Student: The target is a universal stress protein from Ligilactobacillus ubinensis: MYKHILIGIDGSKQAKQAFTIGCSLAEALNAKISLLWVINRDRSMDISFGASEDFYREQAQYARENLQPYIKEATDKKLTVSENVLVGNAKNILADTFPKENGIDLIVIGQTGMNNIEKLVVGSHTSYVIRNSACDVLVVK

The starting binder is a nanobody, numbered sequentially along its chain: EVQLVESGGGLVQTGDSLRLSCAASGSDFTIFWMAWFRQAPGKQRELVARVNIRGTAKYADFAKVRFTISRDTAKQTVYLQMSSLRPEDTAVYYCAVLGPDGTYWGQGTQVTVSS

Backbone model:
Amino acid sequence: MYKHILIGIDGSKQAKQAFTIGCSLAEALNAKISLLWVINRDRSMDISFGASEDFYREQAQYARENLQPYIKEATDKKLTVSENVLVGNAKNILADTFPKENGIDLIVIGQTGMNNIEKLVVGSHTSYVIRNSACDVLVVK
Amino acid sequence: EVQLVESGGGLVQTGDSLRLSCAASGSDFTIFWMAWFRQAPGKQRELVARVNIRGTAKYADFAKVRFTISRDTAKQTVYLQMSSLRPEDTAVYYCAVLGPDGTYWGQGTQVTVSS
């Protein structure tokens, strides 16, 4: 059924739950996994903070460090897994460009992300992915 | 929701010191850069100092000697210690954070330095 599962990670508790469920599905379906952490680029903030590529480089390094335990856990389960950290338009990367370029047929993401202030509401990135992705989406509560 | 609440502003005299605090809530700010900006009347908002996720600070030229930014990650709080204050430091001081989802601003706290 599903052969290549994308799991969206952002350091939240729901992203950890999404990883757990995504790995269980991959084991059952003999599917491979792409772990994806997207760092959203905010150009207006680059100017205000005096930020440069240094901000995004630091965010990417943090993301890669925090993906390592997930990679180890998936590898220990004998799953084929890839690590992906990207900078850009997070909604478009999650919903469209990454799935199309990598042959993703299932996207597994949490209901909310790092900004966990509206527990009864679907997060804006999650809502966008549901509405705009061409492949199936599993939202983890 | 993300909220930033500044405190510690007020009216002081030339030469005084003042410590601003900004409490952040509504997210895990471990991966955020934190910063102080200021806006004097009739001027554009300008960066005073910022601190990255490792605690490394950068300062505007006017702030390098007299101001110190620091963060307490456990309390999700960023501070600005200002010393040797001058009338030209009079401004509204804003807390700001830059994170994975974008930028958030506080409401600002007034600092007024009289001669």

Tutor: All structures here are computer models, and the binding effects are predicted from them rather than measured.

Student: In the binder's CDR3 loop, L98 rests against target M45, F49 and F55. Does L to K at position 98 improve binding?

Tutor: Yes, predicted binding goes up, and this mutant becomes the running best. K98 still touches F49 and F55 and adds a salt bridge to target D46. Lysine probably suits a site that is greasy along its side and acidic at its end.

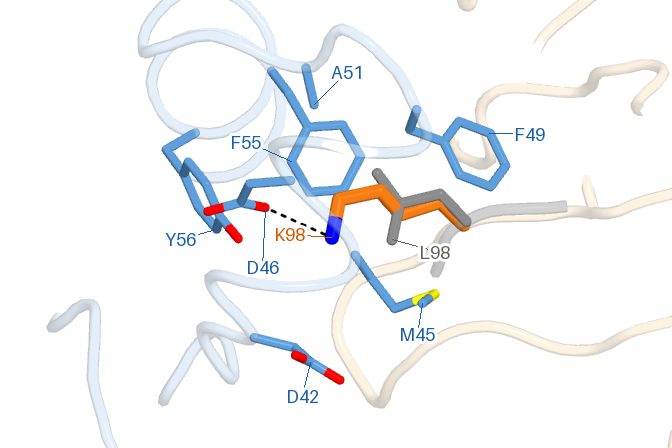
L to K at position 98 near target D46, F49 and F55, with the old side chain gray, the new one orange and target residues blue. These views use one predicted model apiece and draw its polar contacts as dashes; only those that persist from model to model count as bonds in the text.

Student: Binder I31, in CDR1, touches target Y62 and hydrogen-bonds to Q59 through its backbone. What happens with I to L at position 31?

Tutor: Binding probably deteriorates. Leucine keeps both contacts, so they don't explain the loss.

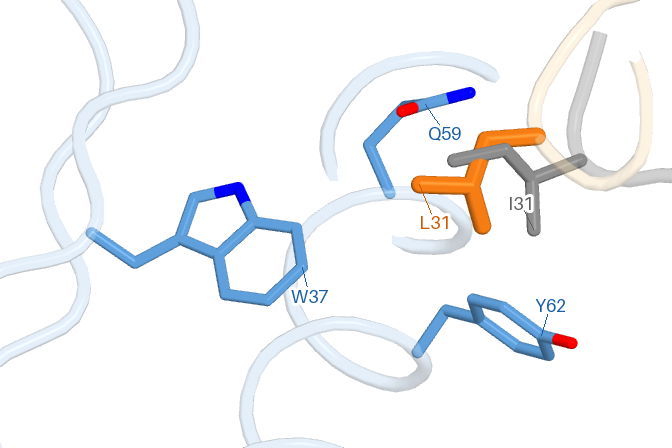
I to L at position 31, near target Q59 and Y62.

Student: Binder G99 only grazes target F55 and Q59. How does G to L at position 99 compare with the running best?

Tutor: It falls far short in predicted affinity, with no reliable binding arrangement. CDR3 may need glycine's small size or flexibility here.

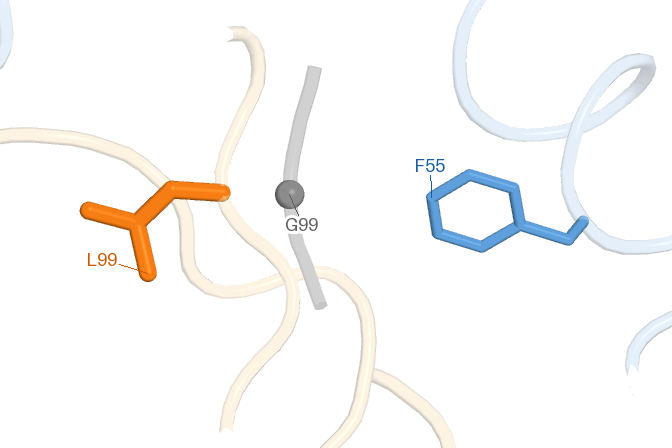
G to L at position 99, overlaid on the earlier pose beside target F55.

Student: Binder A35 touches target F49, while binder Y104 lies against target N115 and hydrogen-bonds to it. How would A to V at position 35 plus Y to R at position 104 fare?

Tutor: Likely worse than the running best. V35 still meets F49 and R104 keeps the hydrogen bond, but the ring's packing goes, as does binder A96's contact with F49. Either mutation could be responsible.

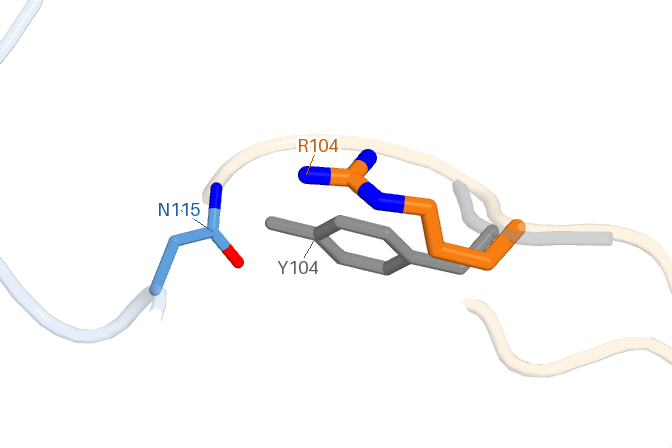
Y to R at position 104, beside target N115.

Student: Binder V97 hardly reaches target F49. Is binding lower or higher after V to T at position 97?

Tutor: Much lower, by prediction, and no dependable pose emerges. Valine may support the base of CDR3 from within, where a polar hydroxyl would fit poorly.

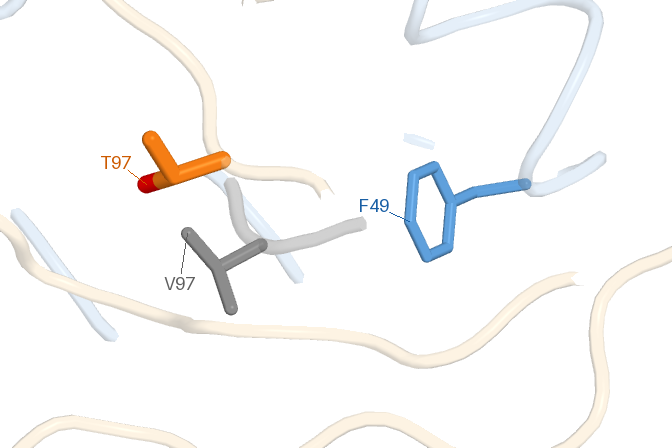
V to T at position 97, near target F49.

Student: Binder K98 pairs with target D46 and lies along F49 and F55. True or false: K to R at position 98 costs some binding.

Tutor: False; predicted binding is retained, and K98 stays. Arginine keeps those contacts and adds hydrogen bonds to target Y56 and the backbone of D42 and M45, though contacts elsewhere fade. Either long, positive side chain seems to serve.

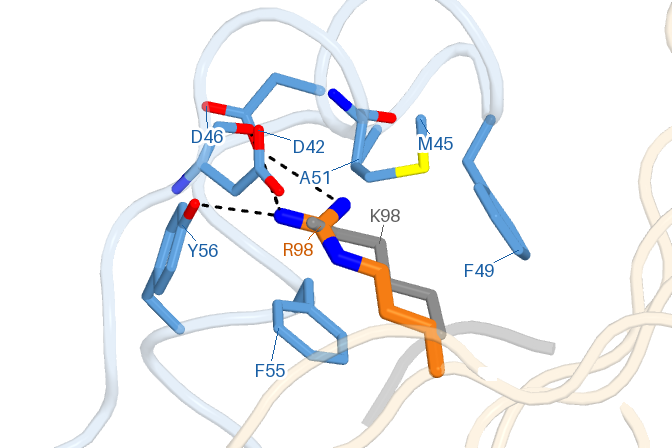
K to R at position 98, among target D42, M45, D46, F49, F55 and Y56.

Student: Binder G26 brushes target M114, and binder K58 brushes target G50. Does G to L at position 26 with K to R at position 58 help?

Tutor: No, predicted binding stays about the same, so neither is kept. The new residues make no lasting target contact, suggesting that both are peripheral.

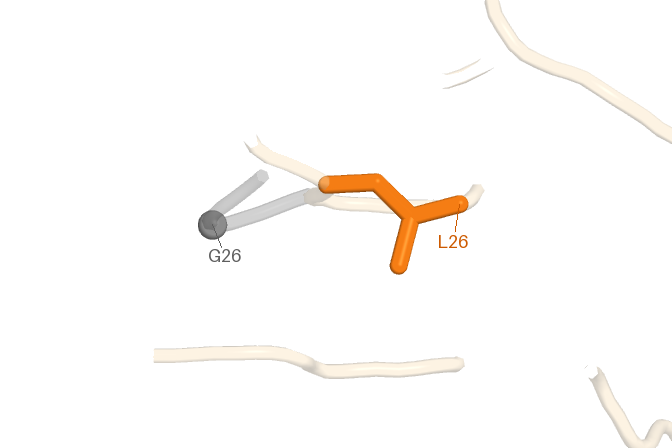
G to L at position 26, with the old binder overlaid on the new pose and no target residue close enough to draw.

Student: Back to binder G99, at the fringe of target F55 and Q59. What happens with G to D at position 99?

Tutor: Binding probably weakens. Aspartate finds no steady partner, the binder shifts, and its salt bridges from K98 to target D46 and R54 to target E58 disappear. With leucine also disfavored, the loop seems to need glycine.

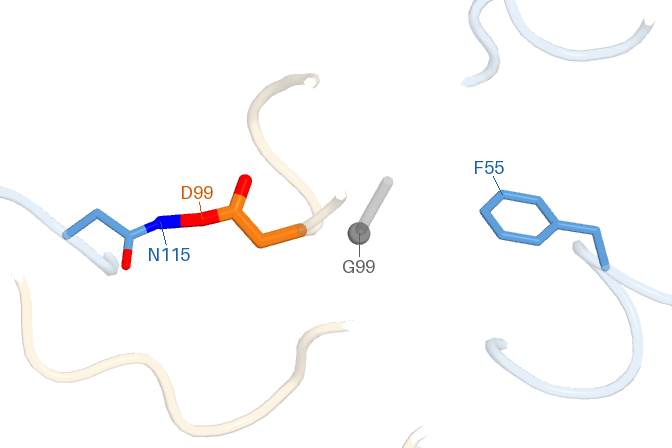
G to D at position 99, with target F55 and N115.

Student: Binder I31 contacts target Q59 and Y62. How does I to Y at position 31 compare?

Tutor: It closely matches the running best in predicted affinity, and I31 stays. Tyrosine makes the same contacts, which leaves unexplained why it is tolerated while leucine loses ground.

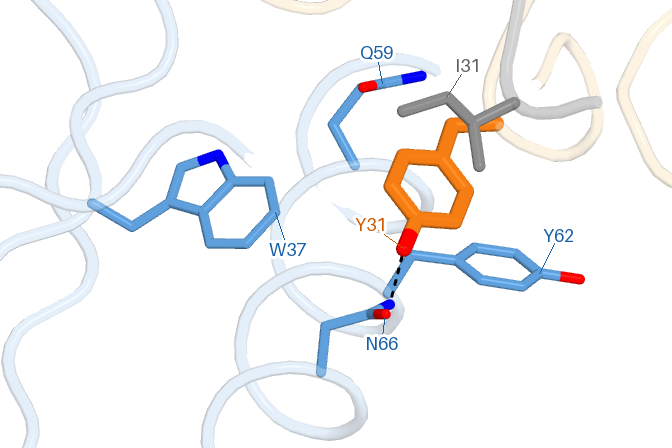
I to Y at position 31, near target Q59 and Y62.

Student: Binder K98 spans target F49, F55 and D46. How would K to V at position 98 fare?

Tutor: Likely far worse, with no trustworthy pose. Lost charge alone seems insufficient, since the starting leucine sits against the target without it. Valine's short, branched shape probably matters too.

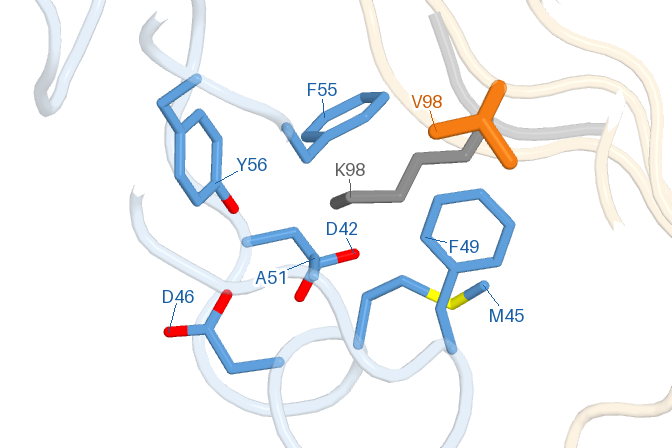
K to V at position 98, near target D46, F49 and F55.

Student: Binder V97 has only that glancing contact with target F49. Is binding lower or higher after V to Y at position 97?

Tutor: Far lower in the prediction, without a convincing pose. Together with threonine, this suggests a structural position that needs a compact, nonpolar residue.

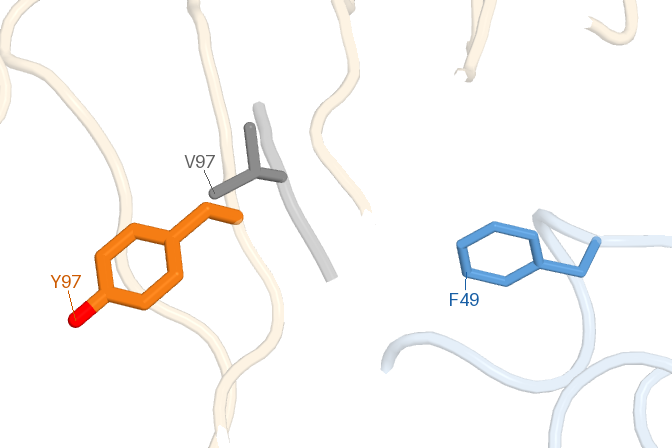
V to Y at position 97, near target F49.

Student: Binder W33 presses against target A51 and F55 and hydrogen-bonds to E58. True or false: W to T at position 33 costs binding.

Tutor: True, the predicted loss is large, and the binder has no reliable placement. Threonine presumably cannot replace a broad ring that supplies both a hydrophobic face and a hydrogen-bond donor.

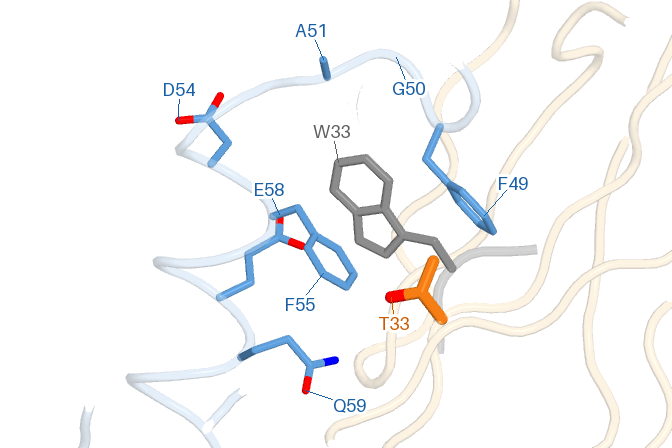
W to T at position 33, near target A51, F55 and E58.

Student: Binder A35 and K98 both touch target F49, and K98 also meets D46 and F55. Does A to P at position 35 with K to T at position 98 improve binding?

Tutor: No, it is predicted to bind worse. The binder shifts, P35 has no steady contact, and T98 just skims target M45. Proline may disturb its strand and threonine lacks lysine's reach and charge, but their effects can't be separated.

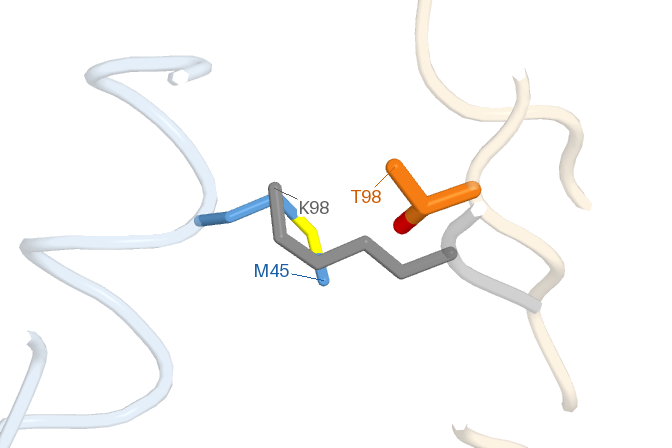
K to T at position 98 near target M45, with the old binder overlaid on the new pose.

Student: Binder T103, in CDR3, leans on target M45 and F49. What happens with T to G at position 103?

Tutor: Binding probably improves greatly, making this the running best. The backbone of G103 hydrogen-bonds to target D42, while binder K98 gains contact with M45 and binder W33 with F49 and D54. Removing the side chain may let the loop settle closer.

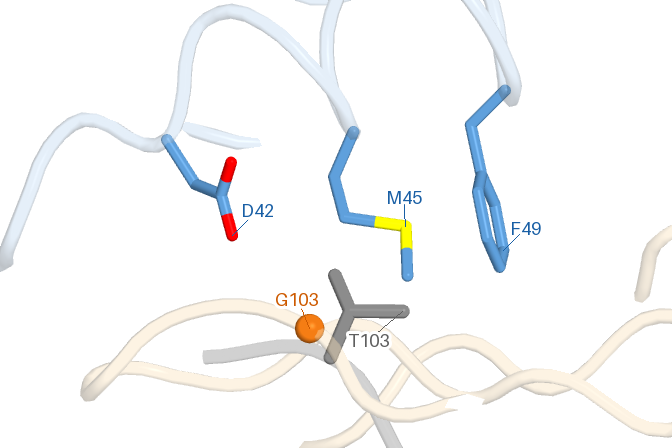
T to G at position 103, near target D42, M45 and F49.

Student: Binder F29 has no steady target contact, while binder D101 hydrogen-bonds to target N115 and, through its backbone, N40. How does F to S at position 29 plus D to I at position 101 compare?

Tutor: It outperforms the running best in the prediction and replaces it. The binder shifts: S29 hydrogen-bonds to target D10, I101 rests against D10, and binder I31 leaves Q59 and Y62. Offering D10 a hydroxyl while removing a nearby negative charge may help, though neither mutation can be credited alone.

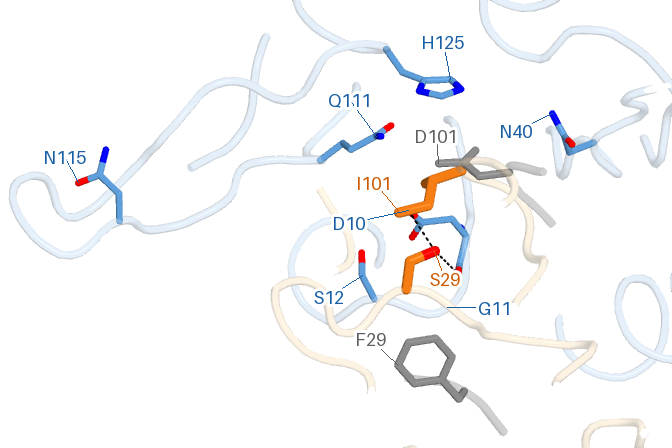
F to S at position 29 and D to I at position 101, near target D10, S12, N40 and N115.

Student: Binder T30 now touches target W37 and hydrogen-bonds to the backbone of D10, and binder R54 forms a salt bridge with target E65. How would T to G at position 30 with R to F at position 54 fare?

Tutor: Likely far worse. G30 loses its hold, binder S29 loses its hydrogen bonds to D10, and F54 trades the salt bridge for contact with target Y62. Either loss of polar anchoring could contribute.

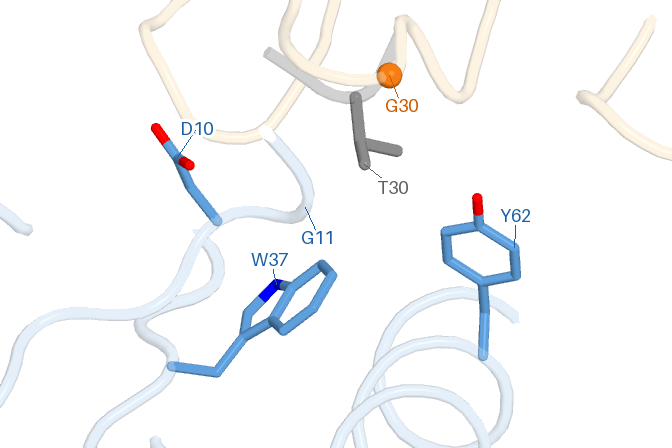
T to G at position 30, near target D10 and W37.

Student: Which design is best overall?

Tutor: The one carrying S29, I101, K98 and G103, predicted to bind far better than the start: EVQLVESGGGLVQTGDSLRLSCAASGSDSTIFWMAWFRQAPGKQRELVARVNIRGTAKYADFAKVRFTISRDTAKQTVYLQMSSLRPEDTAVYYCAVKGPIGGYWGQGTQVTVSS

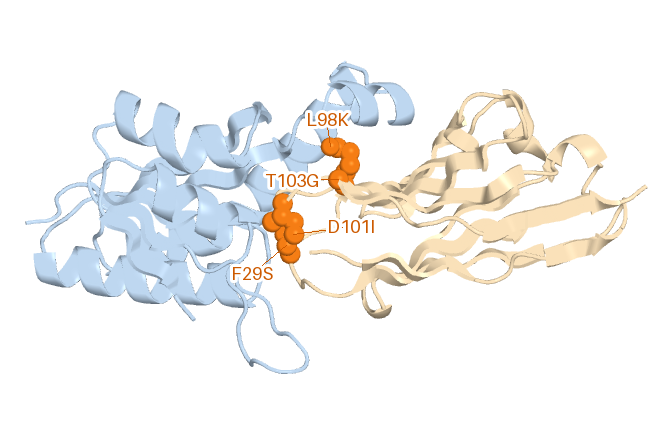
The final complex, with the target pale blue, the binder pale orange and side chains that differ from the start as orange spheres.

Student: So what does this target want from a binder?

Tutor: The predictions favor covering its hydrophobic patch of M45, F49 and F55 while pairing with the surrounding acidic residues. On the binder, that means tryptophan at 33 and a long, positive side chain at 98 reaching target D46, with A35, F37 and A96 also around target F49. They favor glycine at 99 and 103 and valine at 97, probably to shape CDR3.

The best model also holds target D10 with binder S29, T30 and I101, and target E65 with binder R54, though the evidence there comes from paired mutations. The predictions argue against shrinking W33, short branched residues at 98, leucine or aspartate at 99, and polar or bulky replacements at 97, even though those last two positions hardly touch the target.